Target, D-ribose pyranase from Staphylococcus aureus: MKKSAVLNEHISKAIATIGHFDLLTINDAGMPIPNDHRRIDLAVTKNLPRFIDVLATVLEEMEIQKIYLAEEIKEHNPTQLQQIKQLISSEIEIIFIPHEEMKSNLAHPLNKGNIRTGETTPYSNIALESNVTF

Starting nanobody (VHH): QLQLQESGPGLVKPSETLSLTCTVSGGGLFGFYVYWGWIRQPPGKGLEWIGHIHGPDSTKYNPSLENRVTISVDTSKNQFSLKLSSVTAADTAVYYCARRDRRGPDVEHRGQGTLVTVSS

Modelled complex:
């Protein structure tokens, strides 16, 4: 049986194929993720799985250098923002952009996966930019 | 089609602030891997990177200029700007605004450039 944190085959494949600068996103249940080969739909029901649990699990196996968050999270979901900040090193650059740009960039060619969670709290979306491990 | 246009005064007095604006058409200011930068070329010299902005407030500046430089955006006008304070004759150059990609400072699009002269 796989010894590492990520058991999901589609997430494991995405992480294994990600190079420097490539993106992986983790999203709430309401994010309009395109129905293409990058869609990884984990949602079972409301808040199952929760955004933060999926993020913590992915970060155990993915080295990152930068994240993108919606600007709107600051006002409308400060609890989620705080939980995200507790999971990442203070060295990681955080780029806040309008939520509309988070949505329009899900189809970016360097985005290798869009994970959908069951999360129901607003603006719970993150784009993880990969670093190298060497 | 993406187009960049510099605007601002061509003459600035010593010790004052140089202020330039770049108007962007054919694309938005924000997104994944979207960087907006300023570059300058002093007379008879090579190109010098001034800095860039990524998103509404994530900036990075050339260490030699960072005390004097501010780059900002105005989303309502689809513009980004440069302010360089306390200018001297050494700041006389052709100034370019540019879109950069994540792989390097000189890949994407550049405006035509605008000459700024620092003189009494």
């Amino acid at each position: 049986m796989k010894k590492s944190a990520v058991l999901n085959e589609h997430i494991s494949k995405a992480i294994a194929t990600i190079g420097h600068f490539d993106l992986l996103t983790i999203n709430d249940a309401g994010m309009p993720i395109p129905n293409d080969h990058r869609r990884i739909d984990l949602a079972v029901t409301k808040n199952l799985p929760r955004f933060i649990d999926v993020l913590a699990t992915v970060l155990e196996e993915m080295e990152i250098q930068k994240i993108y968050l919606a600007e709107e999270i600051k006002e409308h979901n400060p609890t989620q923002l705080q939980q995200i900040k507790q999971l990442i090193s203070s060295e990681i650059e955080i780029i806040f952009i309008p939520h509309e740009e988070m949505k329009s960039n899900l189809a970016h060619p360097l985005n290798k996966g869009n994970i959908r969670t069951g999360e129901t709290t607003p603006y719970s979306n993150i784009a993880l930019e990969s670093n190298v491990t060497f | 089609q993406l187009q960049l246009q510099e605007s601002g005064p061509g003459l600035v007095k010593p010790s004052e602030t140089l202020s330039l604006t770049c108007t962007v058409s054919g694309g938005g200011l924000f997104g994944f891997y979207v960087y907006w930068g300023w570059i300058r070329q002093p007379p008879g010299k090579g190109l010098e990177w001034i800095g860039h902005i990524h998103g509404p407030d994530s900036t990075k500046y050339n260490p030699s200029l960072e005390n004097r430089v501010t780059i900002s955006v105005d989303t309502s006008k689809n513009q980004f700007s440069l302010k360089l304070s306390s200018v001297t004759a050494a700041d006389t150059a052709v100034y370019y605004c540019a879109r950069r990609d994540r792989r390097g400072p000189d890949v994407e699009h550049r405006g035509q450039g605008t000459l700024v002269t620092v003189s009494s």

The site combined a hydrophobic patch on the target (Phe21, Leu23, Tyr68, Ile95, Ile97, Leu110) with charged neighbors, including Lys66, Glu71, Lys74, Glu93 and Glu129. The nanobody covered much of the patch with Phe30, Phe32 and Tyr33 of CDR1, helped by CDR2 and CDR3. Numbering is sequential along each chain, not an antibody scheme, and all substitutions are in the nanobody. Every structure and binding effect here was computed, not measured.

Design 1 made Phe32→Ser + His54→Met. Phe32 had nestled among target Leu23, Tyr68, Ile97, Met102, Asn105 and Ala127, while His54 lay against target Lys66 and Ile95 and hydrogen-bonded to Tyr68. The predicted effect was strongly negative, leaving the starting sequence as the current lead. No reliable pose emerged. Losing so enclosed a ring was a plausible cause, though Met54 may have contributed.

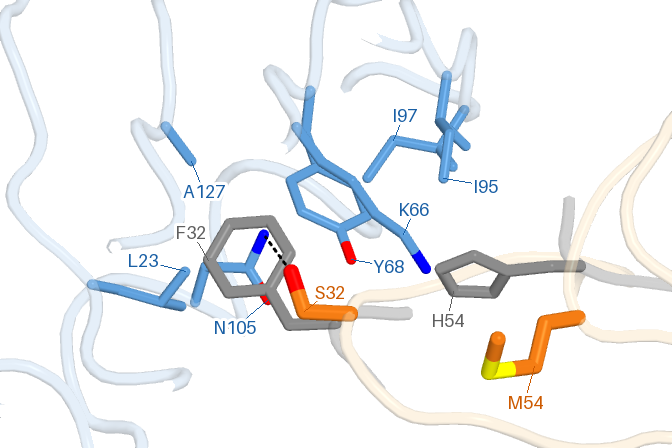
Phe32→Ser + His54→Met near target Leu23, Lys66, Tyr68 and Ile97, with old side chains gray, new ones orange and target residues blue. Only one of the repeated predictions is pictured each time, with dashes for its possible hydrogen bonds; only those that persist from model to model count as bonds in the text.

Design 2 tried Ser58→Tyr + Arg102→Tyr. Ser58 had hydrogen-bonded to target Glu93, and Arg102, in CDR3, had rested on target Phe21 and Leu110. This pair had a strongly negative predicted effect and was dropped. The nanobody could not be placed with confidence, so crowding by the new rings is only a guess.

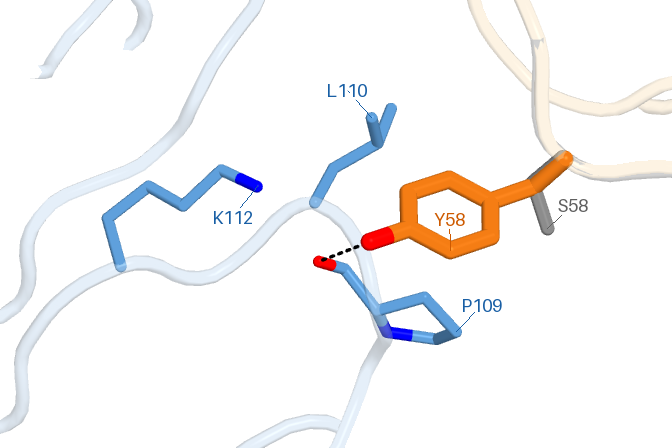
Ser58→Tyr with target Pro109, Leu110 and Lys112, the old binder overlaid on the new pose.

Design 3 introduced His54→Glu + Arg102→Glu, replacing the histidine beside target Lys66 and Tyr68 and the arginine over target Phe21 and Leu110. The predicted effect was negative, and the starting sequence stayed. The complex was too uncertain for its contacts to explain why.

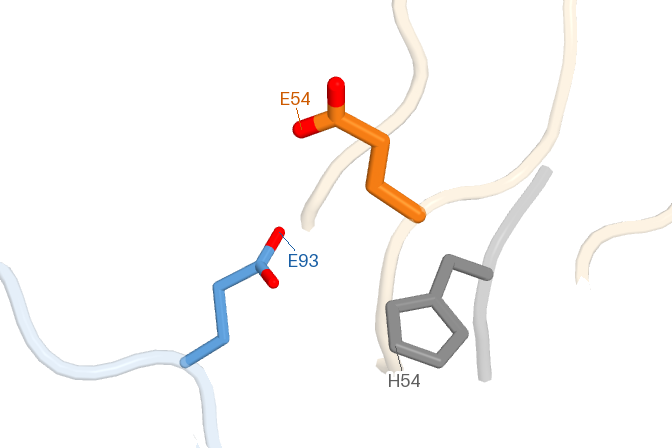
His54→Glu with target Glu93, the old binder overlaid on the new pose.

Design 4 combined Phe32→Ser + Pro56→Trp. Phe32 had filled the space around target Leu23, Tyr68 and Ile97, whereas Pro56, in CDR2, only grazed target Glu71 and Phe96. The prediction came out strongly negative, and neither substitution was kept. There was no dependable pose. The resemblance to design 1 suggested that the Phe32 ring mattered, although Ser32 was never tested alone.

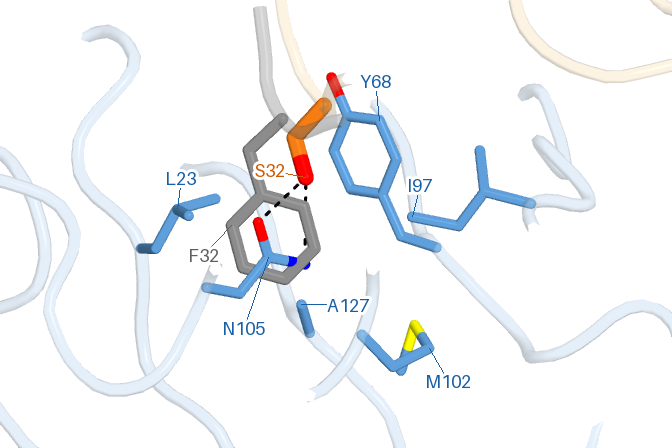
Phe32→Ser among target Leu23, Tyr68, Ile97, Met102, Asn105 and Ala127.

Design 5 made Gly31→Gln + Pro56→Asp. Gly31 had brushed target Tyr68, Ile97, Glu101 and Asn105, much as Pro56 brushed target Glu71 and Phe96. Against the starting sequence, the predicted effect was strongly negative, so the pair was discarded. The binding geometry was unresolved. Glutamine may have crowded CDR1, or aspartate may have been repelled by Glu71.

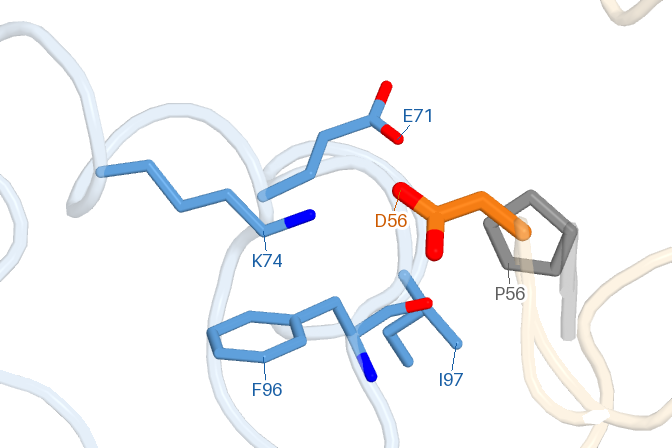
Pro56→Asp beside target Glu71, Lys74, Phe96 and Ile97.

Design 6 tried Tyr33→Phe + Pro56→Ser. Tyr33 had contacted target Phe21, Leu23, His108 and Leu110 and hydrogen-bonded to the Phe21 backbone, while Pro56 sat loosely by target Glu71 and Phe96. The predicted effect was positive, and this became the current lead. Phe33 gave up the hydroxyl's bond but kept the packing and also reached target Glu129. Ser56 hydrogen-bonded to Glu71 and paired backbone to backbone with Phe96. Nanobody Asp57 gained a salt bridge to target Lys74, though His54 lost its bond to target Tyr68. Serine offers a hydroxyl and a backbone NH that proline lacks, which probably suited this target strand, but either substitution could have helped.

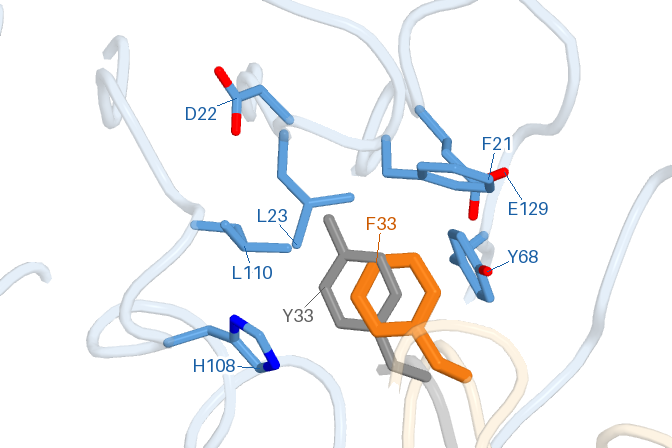
Tyr33→Phe among target Phe21, Leu23, Tyr68, His108, Leu110 and Glu129.

Design 7 applied Ser56→Pro + Ser58→Asn to that lead, where Ser56 bonded to target Glu71 and Phe96, and Ser58 to target Glu93. With a negative predicted effect, it was set aside. Pro56 merely leaned on Phe96, and Asn58 on target Ile95. The missing hydrogen bonds were the likely cost.

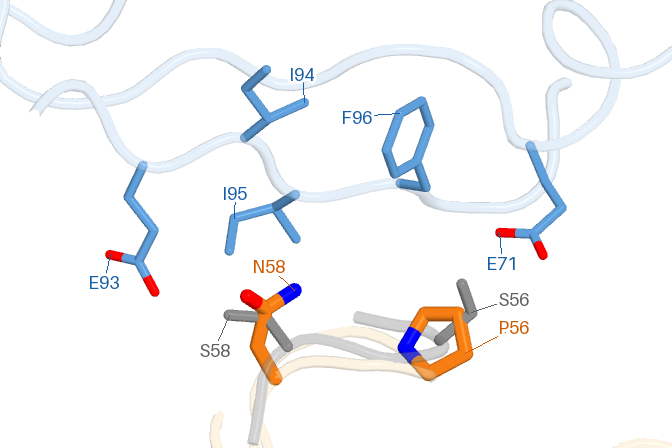
Ser56→Pro + Ser58→Asn alongside target Glu71, Glu93, Ile95 and Phe96.

Design 8 made Arg102→Glu alone. In the current lead, the arginine touched target Phe21 and formed a salt bridge with Glu129, but sat near the target's positively charged Lys66. The predicted effect was positive, and Glu102 was carried forward. It still touched Phe21, but now paired with Lys66 and lay near the like charge of Glu129. One attraction had been exchanged for another, suggesting that complementing Lys66 was worth more here.

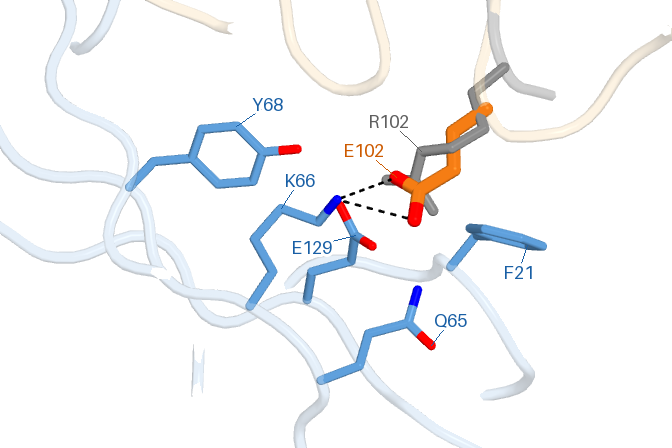
Arg102→Glu near target Phe21, Lys66 and Glu129.

Design 9 introduced His54→Glu + Pro105→Gly. His54 had lain against target Lys66, Tyr68 and Ile95, while Pro105, in CDR3, had no lasting target contact. The prediction was positive, making this the current lead. Glu54 kept the packing, hydrogen-bonded to Tyr68 and took over the Lys66 salt bridge from nanobody Glu102. Phe32 also regained contact with target Met102 and a backbone bond to Asn105. An acid able to engage both lysine and tyrosine plausibly helped, though Gly105 may have contributed through loop flexibility. Glu54 and Glu102 together had been unfavorable in design 3, so their value apparently depended on the surrounding sequence.

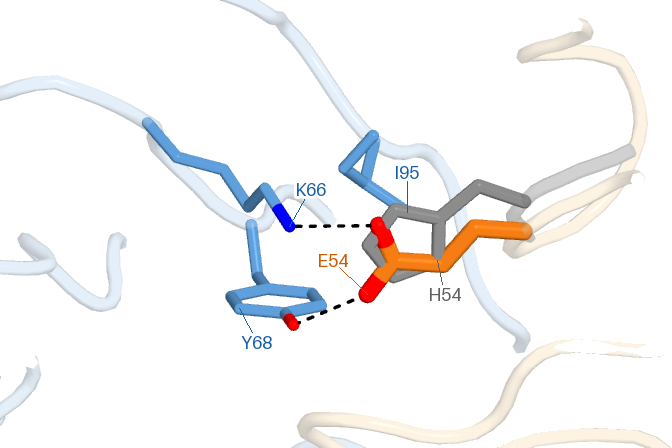
His54→Glu beside target Lys66, Tyr68 and Ile95.

Design 10 combined Gly55→Met + Lys60→Glu. Gly55 had skimmed target Ile95, Phe96 and Ile97, and Lys60 had formed a salt bridge with target Glu93. The predicted effect was strongly negative, and design 9 remained the current lead. No trustworthy pose was found. Methionine may have lacked room against the strand, and the charge reversal could have turned attraction to Glu93 into repulsion.

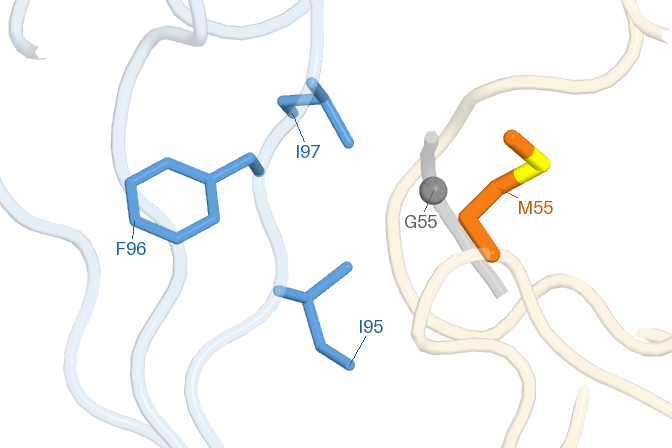
Gly55→Met next to target Ile95, Phe96 and Ile97.

Design 11 made Glu54→Asp + Ser56→Asn. Glu54 had engaged target Lys66, Tyr68 and Ile95, and Ser56 had bonded to target Glu71 and Phe96. A strongly negative predicted effect ruled the pair out. The pose was uncertain, but since both substitutions preserved charge and polarity, geometry may have been responsible: aspartate is shorter than glutamate, and asparagine bulkier than serine.

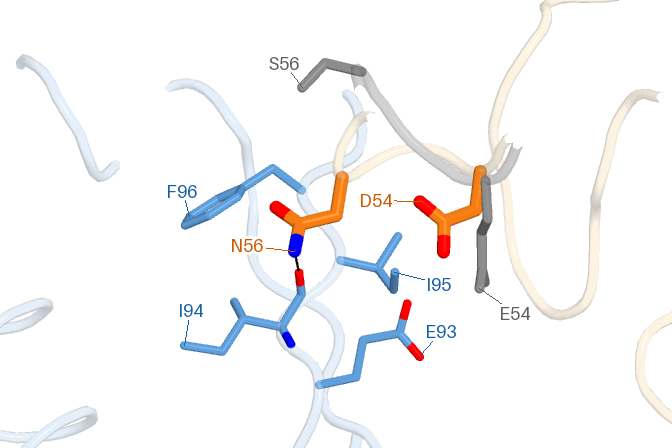
Glu54→Asp + Ser56→Asn with target Glu93, Ile94, Ile95 and Phe96, the old binder overlaid on the new pose.

Design 12 tried Phe33→Leu + Ser56→Pro. Phe33 had contacted target Phe21, Leu23, His108, Leu110 and Glu129, while Ser56 held target Glu71 and Phe96. The predicted effect was strongly negative, and the current lead stood. Leu33 no longer reached His108, Pro56 made only glancing contact, and nanobody Glu54 lost its bond to target Tyr68. As in design 7, proline probably undid the attachment of CDR2, with the smaller leucine perhaps adding to the cost.

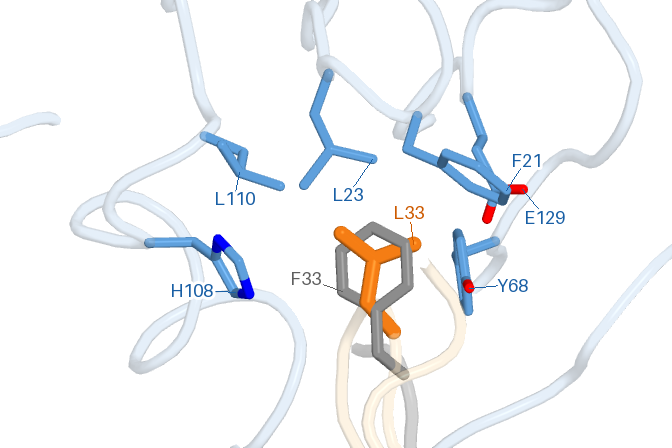
Phe33→Leu among target Phe21, Leu23, His108, Leu110 and Glu129.

Design 13 introduced Phe30→Met + Phe33→Met. Phe30 had covered target Ile97, Pro98 and Glu101, and Phe33 the patch around target Phe21 and His108. The predicted effect was roughly neutral, so the phenylalanines stayed. The methionines lost Glu101 and His108 but kept the remaining contacts, suggesting that long, flexible hydrophobic side chains could stand in for these rings.

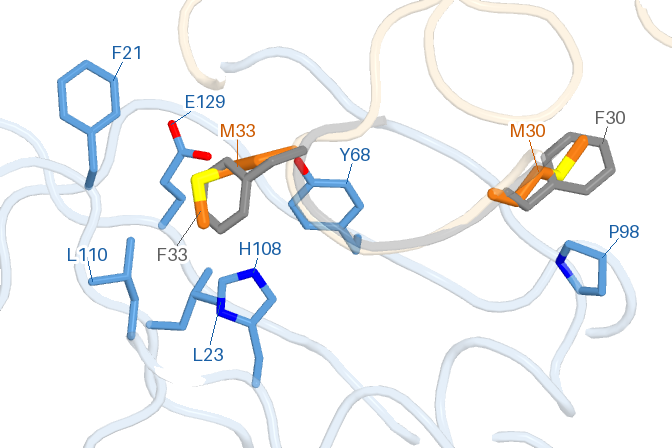
Phe30→Met + Phe33→Met with target Phe21, Leu23, Pro98, His108 and Leu110.

Design 14 combined Trp36→Leu + Glu54→Tyr. Trp36 had no persistent target contact, while Glu54 paired with target Lys66 and bonded to Tyr68. The prediction was negative, and neither substitution was retained. Tyr54 hydrogen-bonded to both residues but could not supply the salt bridge, and nanobody Tyr35 lost its own bond to Lys66. The missing charge may explain this, but Trp36 is normally a core residue of the fold, so its replacement could also have mattered.

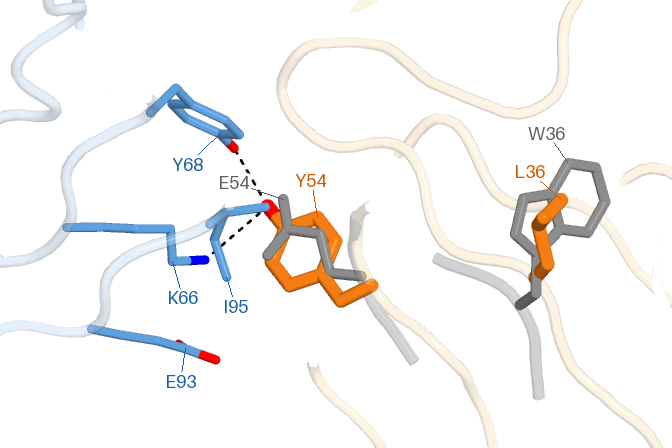
Trp36→Leu + Glu54→Tyr with target Lys66, Tyr68, Glu93 and Ile95.

Design 15 made Phe30→Leu alone, replacing the ring over target Ile97, Pro98 and Glu101. Its predicted effect was negative, and Phe30 stayed. Leu30 kept Ile97 and Pro98 but lost Glu101, while nanobody Phe32 lost its backbone bond to target Asn105 and its contact with His108. Met30 had also lost Glu101 in a neutral design, so the likelier cause was branched leucine unsettling the neighboring loop contacts.

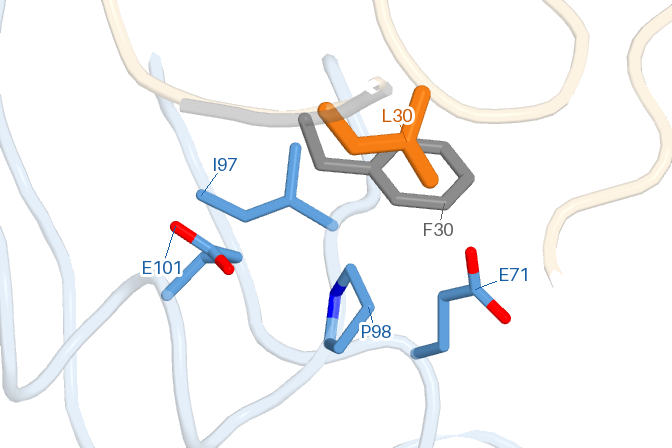
Phe30→Leu near target Glu71, Ile97, Pro98 and Glu101.

The best overall was design 9, carrying Tyr33→Phe + His54→Glu + Pro56→Ser + Arg102→Glu + Pro105→Gly. Relative to the start, the predicted effect was strongly positive, with moderate confidence in the modelled interface.

Final nanobody: QLQLQESGPGLVKPSETLSLTCTVSGGGLFGFFVYWGWIRQPPGKGLEWIGHIEGSDSTKYNPSLENRVTISVDTSKNQFSLKLSSVTAADTAVYYCARRDERGGDVEHRGQGTLVTVSS

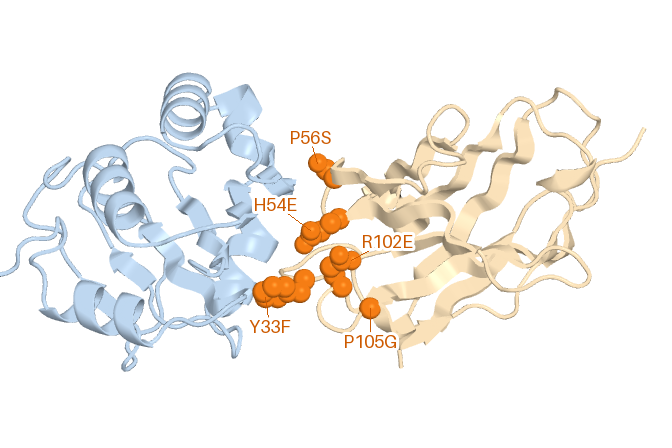
The whole final complex, with the target pale blue, the nanobody pale orange and side chains that differ from the start as orange spheres.

For this target, the predictions favored large hydrophobic side chains in CDR1: Phe32 at the center, Phe30 over target Ile97 and Pro98, and Phe33 against target Phe21 and Leu23, with methionine tolerated at 30 and 33 together. In CDR2 they favored closely fitted polar residues: Glu54 for target Lys66 and Tyr68, Ser56 for target Glu71 and the Phe96 backbone, and Asp57 and Lys60 opposite target Lys74 and Glu93. Glutamate was preferred to arginine at nanobody position 102 once Phe33 and Ser56 were present. The predictions argued against leucine at 30 and, from paired substitutions only, against serine at 32, bulk at Gly31 or Gly55, aspartate or tyrosine at 54, proline or larger residues in place of Ser56, and an acid at 60.